# Fitting a nanobody to the helical face of an Hpt domain

How can one binder cover greasy side chains while satisfying the charges right beside them? That is the problem posed by this site on an Hpt domain-containing protein from Spirochaetales, a mostly helical surface where methionines and leucines lie among glutamates, a histidine and an arginine.

Target sequence: MEKHTLNIENGLEMMGGDSELYCELIEEFLNTGDINIEELTNLAKTNNYEKAASKVHRIKGSSAAIGGERLQEICAQAEAIFRRKTDGDPIILLPEIDKRYKEFVAELKKALEKLK

Starting binder, a 114-residue nanobody: DVQLQESGGGLVQAGGSLRLSCAASGSISDLWLLGWWRQAPGKEREFVARIFVSGHEALADSVKGRFTISIDSAENTLALQMNRLKPEDTAVYYCFAIDGGFYWGQGTQVTVSS

Folding the sequences together gives this model.
Amino acid sequence: MEKHTLNIENGLEMMGGDSELYCELIEEFLNTGDINIEELTNLAKTNNYEKAASKVHRIKGSSAAIGGERLQEICAQAEAIFRRKTDGDPIILLPEIDKRYKEFVAELKKALEKLK
Amino acid sequence: DVQLQESGGGLVQAGGSLRLSCAASGSISDLWLLGWWRQAPGKEREFVARIFVSGHEALADSVKGRFTISIDSAENTLALQMNRLKPEDTAVYYCFAIDGGFYWGQGTQVTVSS
């Protein structure tokens, strides 16, 4: 099944079809949710994996709640590596996280215009 | 998985107050959004209040000025202070939380008699 940058139908369904609540979640994400890739990179380079895992975990959860499937997916992969559940170099994932984050933000802004 | 347990429901006279609490199995500071919904007999569930962990809160128009939502970090609980209760506030109240999934409590009954 294809992963969406923003799955509005799934996000609305999770909110019980309440488009006003869904828009509030989107607005909160946009107001509070900048990813700091430089910070994540520094944490990874200094082996501060636990703190990096916590930061990507929060992004994973908030994106999942509003239908950000592609961002959720890449953040889940990074979190697993930071928590040593999966082998890999998490620094390699950070550019893709940044890309998907920016794509997600653009889709969220479009969705607000349509739903408001 | 986050487990949510409500408490504080009961029977109260119109004009009275109740305080609902919702205990979470994990740290509330790790969640994104918490809130309360209610369902009266024969009706669809209704939004009551929510609070983002960032501190931004909203309440339904029907309860603004009467209800207050808050997070108690020391107790690791979500609270709903309900004042000036009316018979139409009678419902099962459900705690609700969001962190990458949706978590619901089992509900607590609030009955307001006239």
């Amino acid at each position: 099944m294809e992963k969406h940058t923003l799955n509005i139908e799934n996000g609305l369904e999770m909110m019980g079809g309440d488009s006003e609540l869904y828009c509030e979640l989107i607005e909160e994400f946009l107001n509070t949710g900048d990813i700091n890739i430089e910070e994540l990179t520094n944490l990874a380079k200094t082996n501060n994996y636990e703190k990096a895992a916590s930061k990507v975990h929060r992004i994973k959860g908030s994106s999942a709640a509003i239908g950000g499937e592609r961002l959720q997916e890449i953040c889940a992969q990074a979190e697993a590596i930071f928590r040593r559940k999966t082998d890999g170099d998490p620094i390699i994932l950070l550019p893709e996280i940044d890309k998907r984050y920016k794509e997600f933000v653009a889709e969220l802004k479009k969705a607000l215009e349509k739903l408001k | 998985d986050v487990q949510l347990q409500e408490s504080g429901g009961g029977l109260v006279q119109a004009g009275g107050s109740l305080r609902l609490s919702c205990a979470a199995s994990g740290s509330i500071s790790d969640l994104w959004l918490l809130g309360w919904w209610r369902q009266a007999p024969g009706k669809e569930r209704e939004f009551v209040a929510r609070i983002f962990v960032s501190g931004h809160e909203a309440l339904a128009d029907s309860v603004k000025g009467r209800f207050t939502i808050s997070i108690d970090s020391a107790e690791n609980t979500l609270a709903l202070q309900m004042n000036r209760l009316k018979p139409e506030d009678t419902a099962v109240y459900y705690c609700f939380a969001i962190d990458g999934g949706f978590y619901w409590g089992q509900g607590t009954q609030v009955t307001v008699s006239s």

Nothing here is measured in a lab: the structures are predicted, and each effect is judged from the computed interface. Numbering runs sequentially along each chain and follows no antibody scheme.

In the starting model, all three of the nanobody's binding loops (CDRs) reach the target. Each candidate is made from the working design, the best so far, and compared with it.

## The CDR1 edge

Binder D30 only grazes target R58. Would the D30A candidate bind less well than the working design?

Yes, it is predicted to bind less well, and D30 stays. The candidate cannot be placed reliably on the target. So light a contact does not explain the loss, though the aspartate may help shape CDR1 or attract the arginine from a distance.

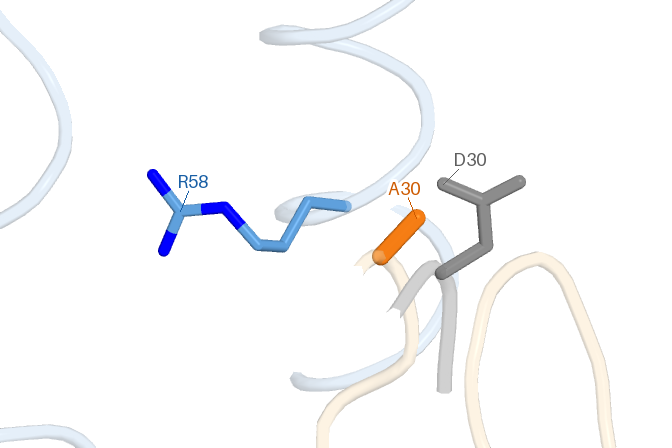
D30A beside target R58, with the old side chain in gray, the new one in orange and target residues in blue. Each close-up shows one of several predicted models, with close polar atoms joined by dashes; the discussion ignores those that don't recur across predictions.

Binder L31 hydrogen-bonds to target R58 through its backbone. Does L31M retain, exceed or fall short of the working design's binding?

It roughly retains the predicted binding and is not carried forward. M31 makes no lasting target contact, and binder H56 stops packing against target E28, which suggests that neither lost interaction is decisive here.

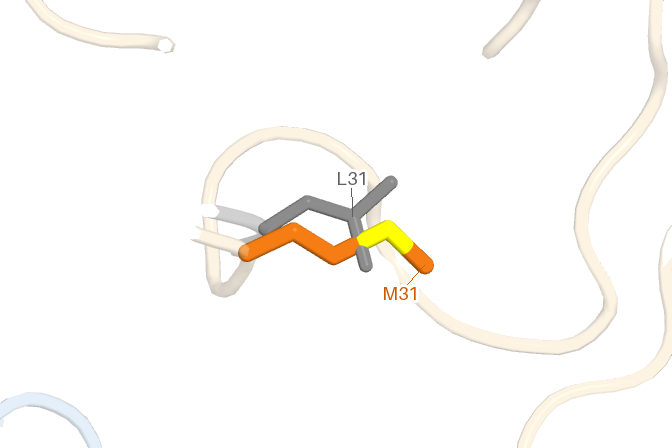
L31M, with no target residue near enough to be drawn.

## CDR2 and CDR3 against the helices

In CDR2, binder F52 rests on target L25 and E28, while binder A58 has no consistent partner. Does F52L/A58F give the target a stronger partner than the working design?

No, the predicted partner is weaker, and both substitutions are dropped. No dependable binding arrangement emerges. Leucine may cover the helix less fully than a ring, or the bulk at 58 may interfere; the pair cannot separate these possibilities.

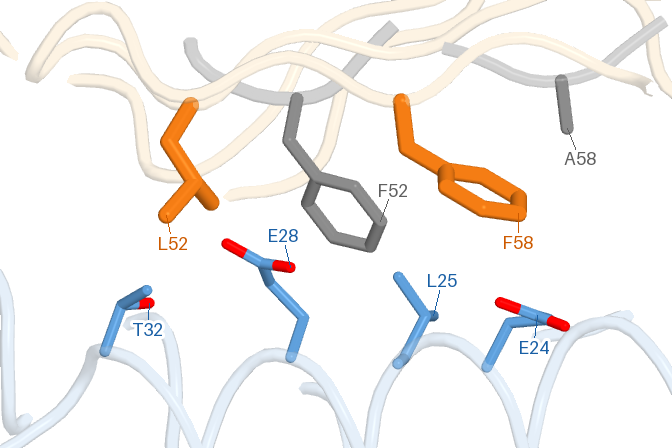
F52L/A58F with target E24, L25, E28 and T32.

In CDR3, binder D99 hydrogen-bonds to target H57. After D99F, how well does this nanobody bind?

Far better than before, by prediction, and D99F enters the working design. The ring lies against target H57, R58 and G61, and binder G100 gains a backbone-to-backbone hydrogen bond with target G61. Glycine leaves an open spot on a helix, and a flat ring probably fills it while settling the loop close enough for the backbones to meet.

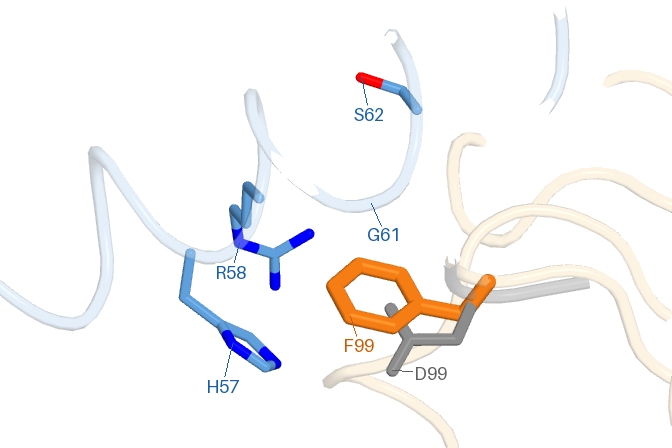
D99F with target H57, R58, G61 and S62.

F52H puts a smaller, polar ring where the binder's phenylalanine meets target L25 and E28. Should it be a priority when choosing which binders to make?

No, predicted binding falls sharply, so F52 stays. The modelled placement is too uncertain to read contacts from, but histidine is plausibly a poor cover for the nonpolar target L25.

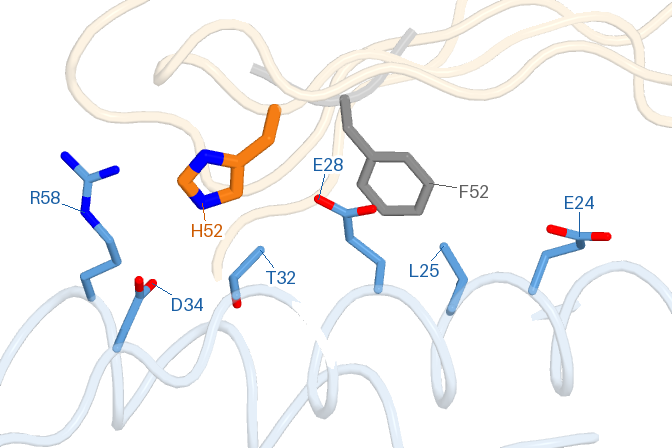
F52H with target residues including E24, L25 and E28.

F52K replaces that same phenylalanine, next to target L25 and E28, with a flexible, positive side chain. Is the interaction likely to be reinforced?

No, it is predicted to be badly undermined, and the candidate is set aside. Again there is no trustworthy placement. Together with the histidine and leucine candidates, this suggests that position 52 needs a broad hydrophobic face, even with a glutamate nearby.

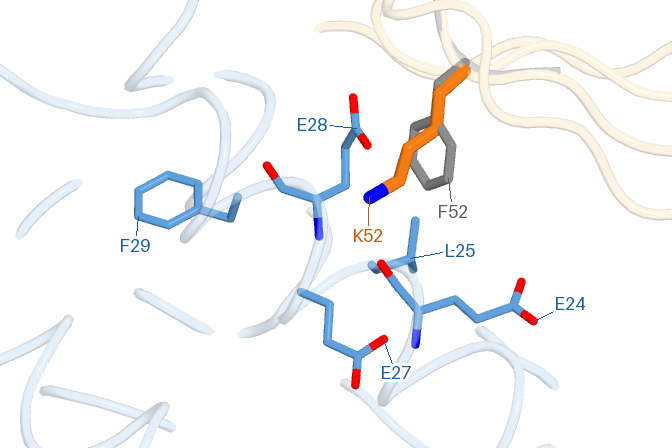
F52K laid onto the earlier design's pose, with target E24, L25, E27, E28 and F29.

Binder G100 in CDR3 shares a backbone hydrogen bond with target G61. Would G100S bind less well than the working design?

No, it is expected to bind about as well, and glycine is kept. Serine only brushes target M14, G61, A64 and A65. A small side chain seems to fit here without adding anything useful.

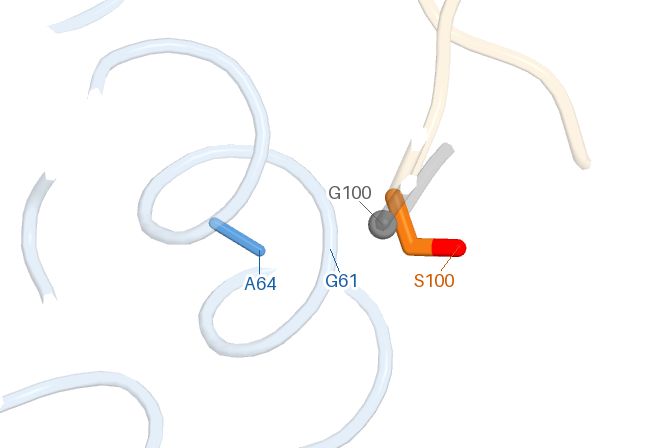
G100S with target G61 and A64.

Binder F99 covers target H57, R58 and G61. Does F99T match, surpass or fall below the working design's binding?

It falls far below in the prediction, so F99 remains. Threonine makes only glancing contact with target G61 and S62. Its short, branched side chain probably cannot span the surface that the ring covers.

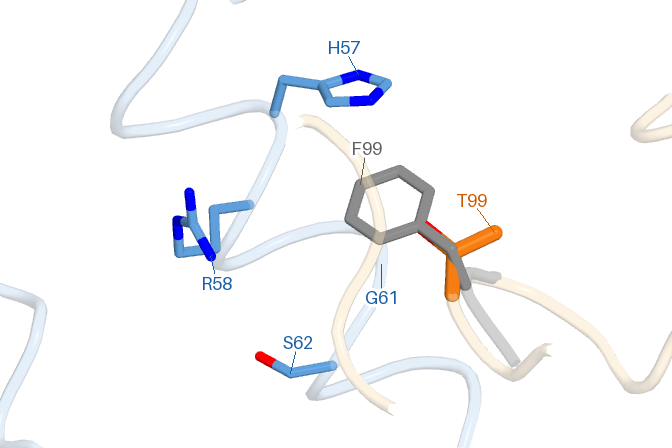
F99T with target H57, R58, G61 and S62.

## The acidic helix and the hydrophobic center

Binder R50 in CDR2 forms a salt bridge with target E24. Does R50S offer the target a stronger partner?

No, a much weaker one is predicted, and R50 is kept. Serine scarcely reaches target L21, and the nanobody shifts. Binder F102 gains contact with target A65, but binder W32 leaves that alanine, binder F99 leaves target G61, and binder H56 loses its hydrogen bond to target E28. The salt bridge therefore appears to help hold all three loops in position.

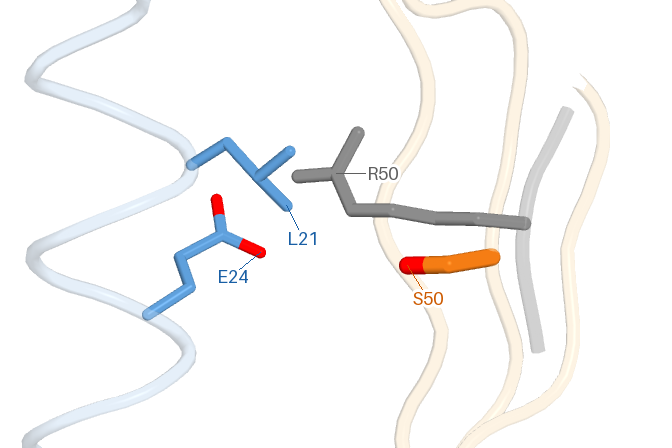
R50S with target L21 and E24.

Binder W32 in CDR1 nestles among target L25, E28, F29, S62, A65 and I66, while binder A58 makes no regular contact. After W32I/A58Y, how well does the nanobody bind?

Far less well, according to the prediction, and neither substitution is kept. I32 holds on to target S62 alone, while binder Y58 and F52 gain packing against target E24. The likeliest cause is the space left by the large tryptophan ring, although neither substitution is tested alone.

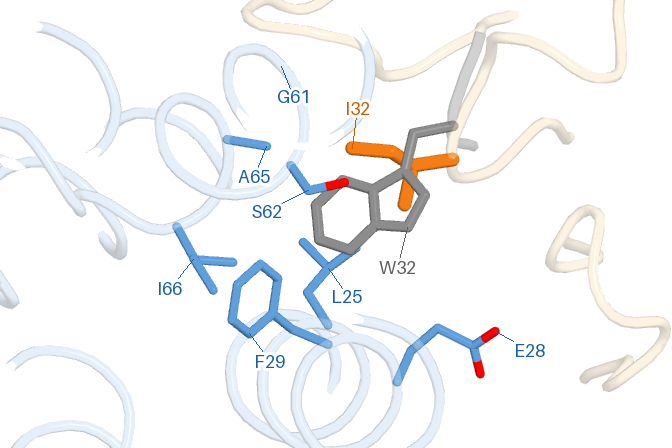
W32I with target L25, E28, F29, G61, S62, A65 and I66.

## Around the rim

Binder F102 in CDR3 leans on target M15. Does F102R deserve priority among the binders to make?

Yes, computed binding rises, and F102R joins the working design. Arginine still lies against target M15 and adds a hydrogen bond to its backbone, while binder I98 gains contact with target L21. The arginine's carbon chain probably stands in for the ring, leaving its tip to donate a hydrogen bond that phenylalanine cannot.

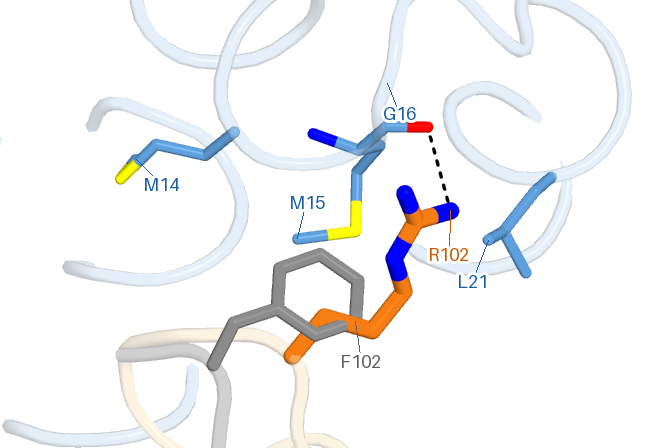
F102R with target M14, M15, G16 and L21.

Binder A58 in CDR2 still has no stable contact with the target. Is A58R likely to reinforce the interaction?

Yes, it is predicted to be reinforced, and A58R is carried forward. The binder's new R58 forms salt bridges with target E20 and E24 and lies along E24. A longer, polar side chain plausibly suits this acidic patch, which alanine is too short to engage.

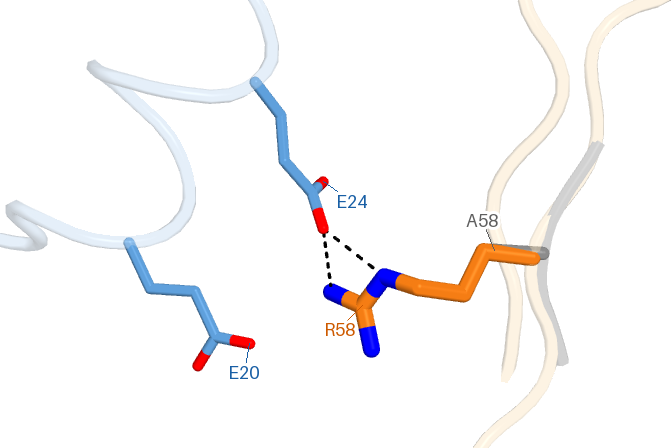
A58R with target E20 and E24.

Binder S29 in CDR1 makes a backbone hydrogen bond to target R58, and binder G101 in CDR3 has no persistent contact. Would S29L/G101R bind less well than the working design?

No, it is predicted to bind better, and both substitutions are adopted. L29 keeps the backbone bond, and R101 finds no steady partner. Elsewhere, binder L33, R50 and F52 gain packing against target L25, L21 and E24 respectively, while binder R58 loses its packing against E24. The effect may be indirect, since contacts at the substituted positions do not explain it, and neither substitution can take the credit alone.

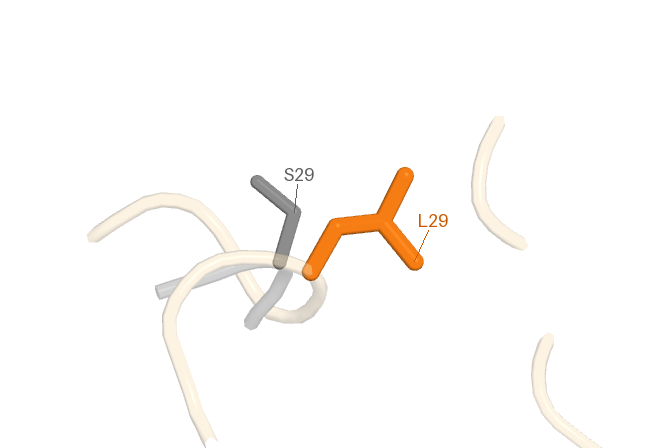
S29L, with no target residue close enough to be drawn.

## Across the site, from target G61 to E20

Binder F99 sits against target H57, R58 and G61, and F99D restores the starting aspartate. Does this candidate retain, exceed or fall short of the working design's binding?

Its predicted binding falls short, and F99 stays. Aspartate merely skims target G61, binder G100 loses its backbone bond, and binder I98 loses contact with target L21 and L25. New packing of binder R58 against target E24 and binder R102 against target M14 does not compensate. The ring thus seems to seat its CDR3 neighbors as well as itself.

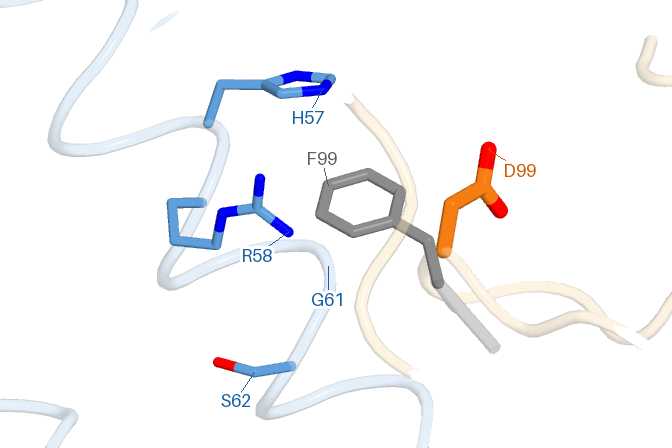
F99D with target H57, R58, G61 and S62.

Binder L29 bonds through its backbone to target R58, while binder R50 lies against target L21 and E24 and forms a salt bridge with the latter. Does L29F/R50G make a stronger partner for the target?

No, the modelled partner is far weaker, and the pair is discarded. Binder F29 keeps the backbone bond, but G50 has no lasting contact. Binder W32, L33 and H56 lose interactions with target I66, L25 and E28 respectively, although binder W37, F47 and S54 gain others with target M15, L21 and E28. Given the R50S result, losing the arginine is the likelier cause, but L29F may contribute.

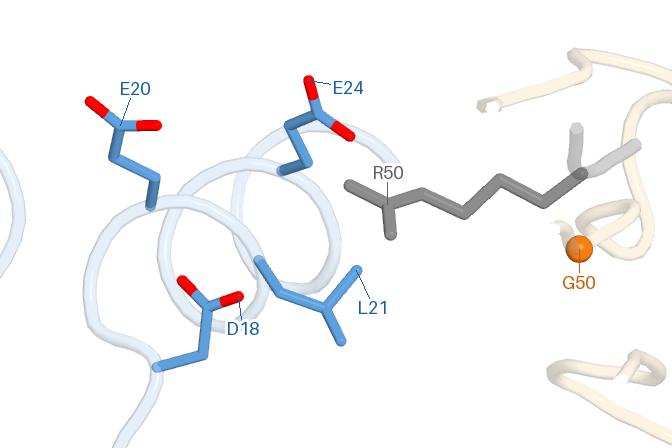
R50G with target D18, E20, L21 and E24.

Binder R58 forms salt bridges with target E20 and E24 and rests against E20. After R58N, how well does the nanobody bind?

About as well as before, by prediction, so the working design is unchanged. Asparagine only lightly touches target E24. The salt bridges at 58 therefore look dispensable in this background, and they may not be the reason for the earlier gain from A58R.

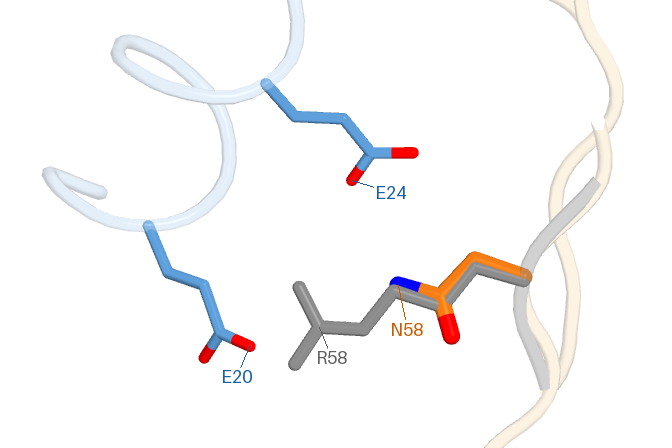
R58N with target E20 and E24.

## The whole interface

The best design overall carries S29L/A58R/D99F/G101R/F102R. It is predicted to bind far better than the starting nanobody, and its interface is modelled with confidence.

Final sequence: DVQLQESGGGLVQAGGSLRLSCAASGSILDLWLLGWWRQAPGKEREFVARIFVSGHERLADSVKGRFTISIDSAENTLALQMNRLKPEDTAVYYCFAIFGRRYWGQGTQVTVSS

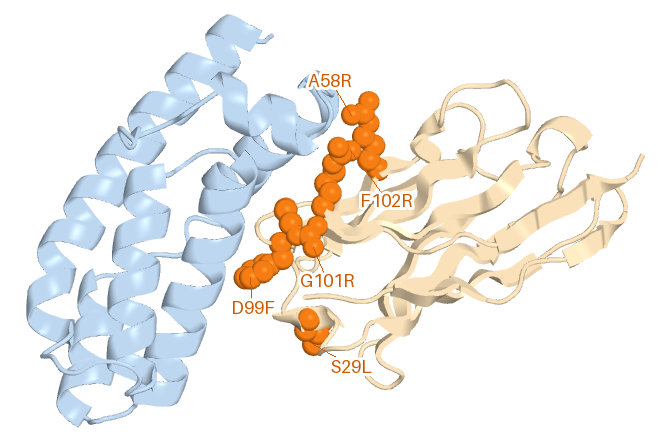
The final complex, with the target in pale blue, the binder in pale orange and side chains that differ from the start as orange spheres.

The predictions favor three large aromatic side chains on the binder: W32 among target L25, F29, A65 and I66; F52 over target E24, L25 and E28; and F99 against target H57, R58 and G61. Single substitutions support F52 and F99, whereas the case for W32 rests on its contacts and one paired change. Binder R50, bridging to target E24, appears to anchor the arrangement.

At the rim, the predictions favor arginine at binder 102, which in the final model lies on target M15 and hydrogen-bonds to the backbone of target M14. Arginine and asparagine serve about equally at binder 58, and binder L29 and R101 are supported only as a pair. Methionine at binder 31 and serine at 100 are tolerated without benefit.

The predictions argue against trimming binder D30, W32 or R50, placing polar or charged side chains at 52, and placing short polar ones at 99. On this target, a nearby charge is not reason enough to give up a well-seated ring.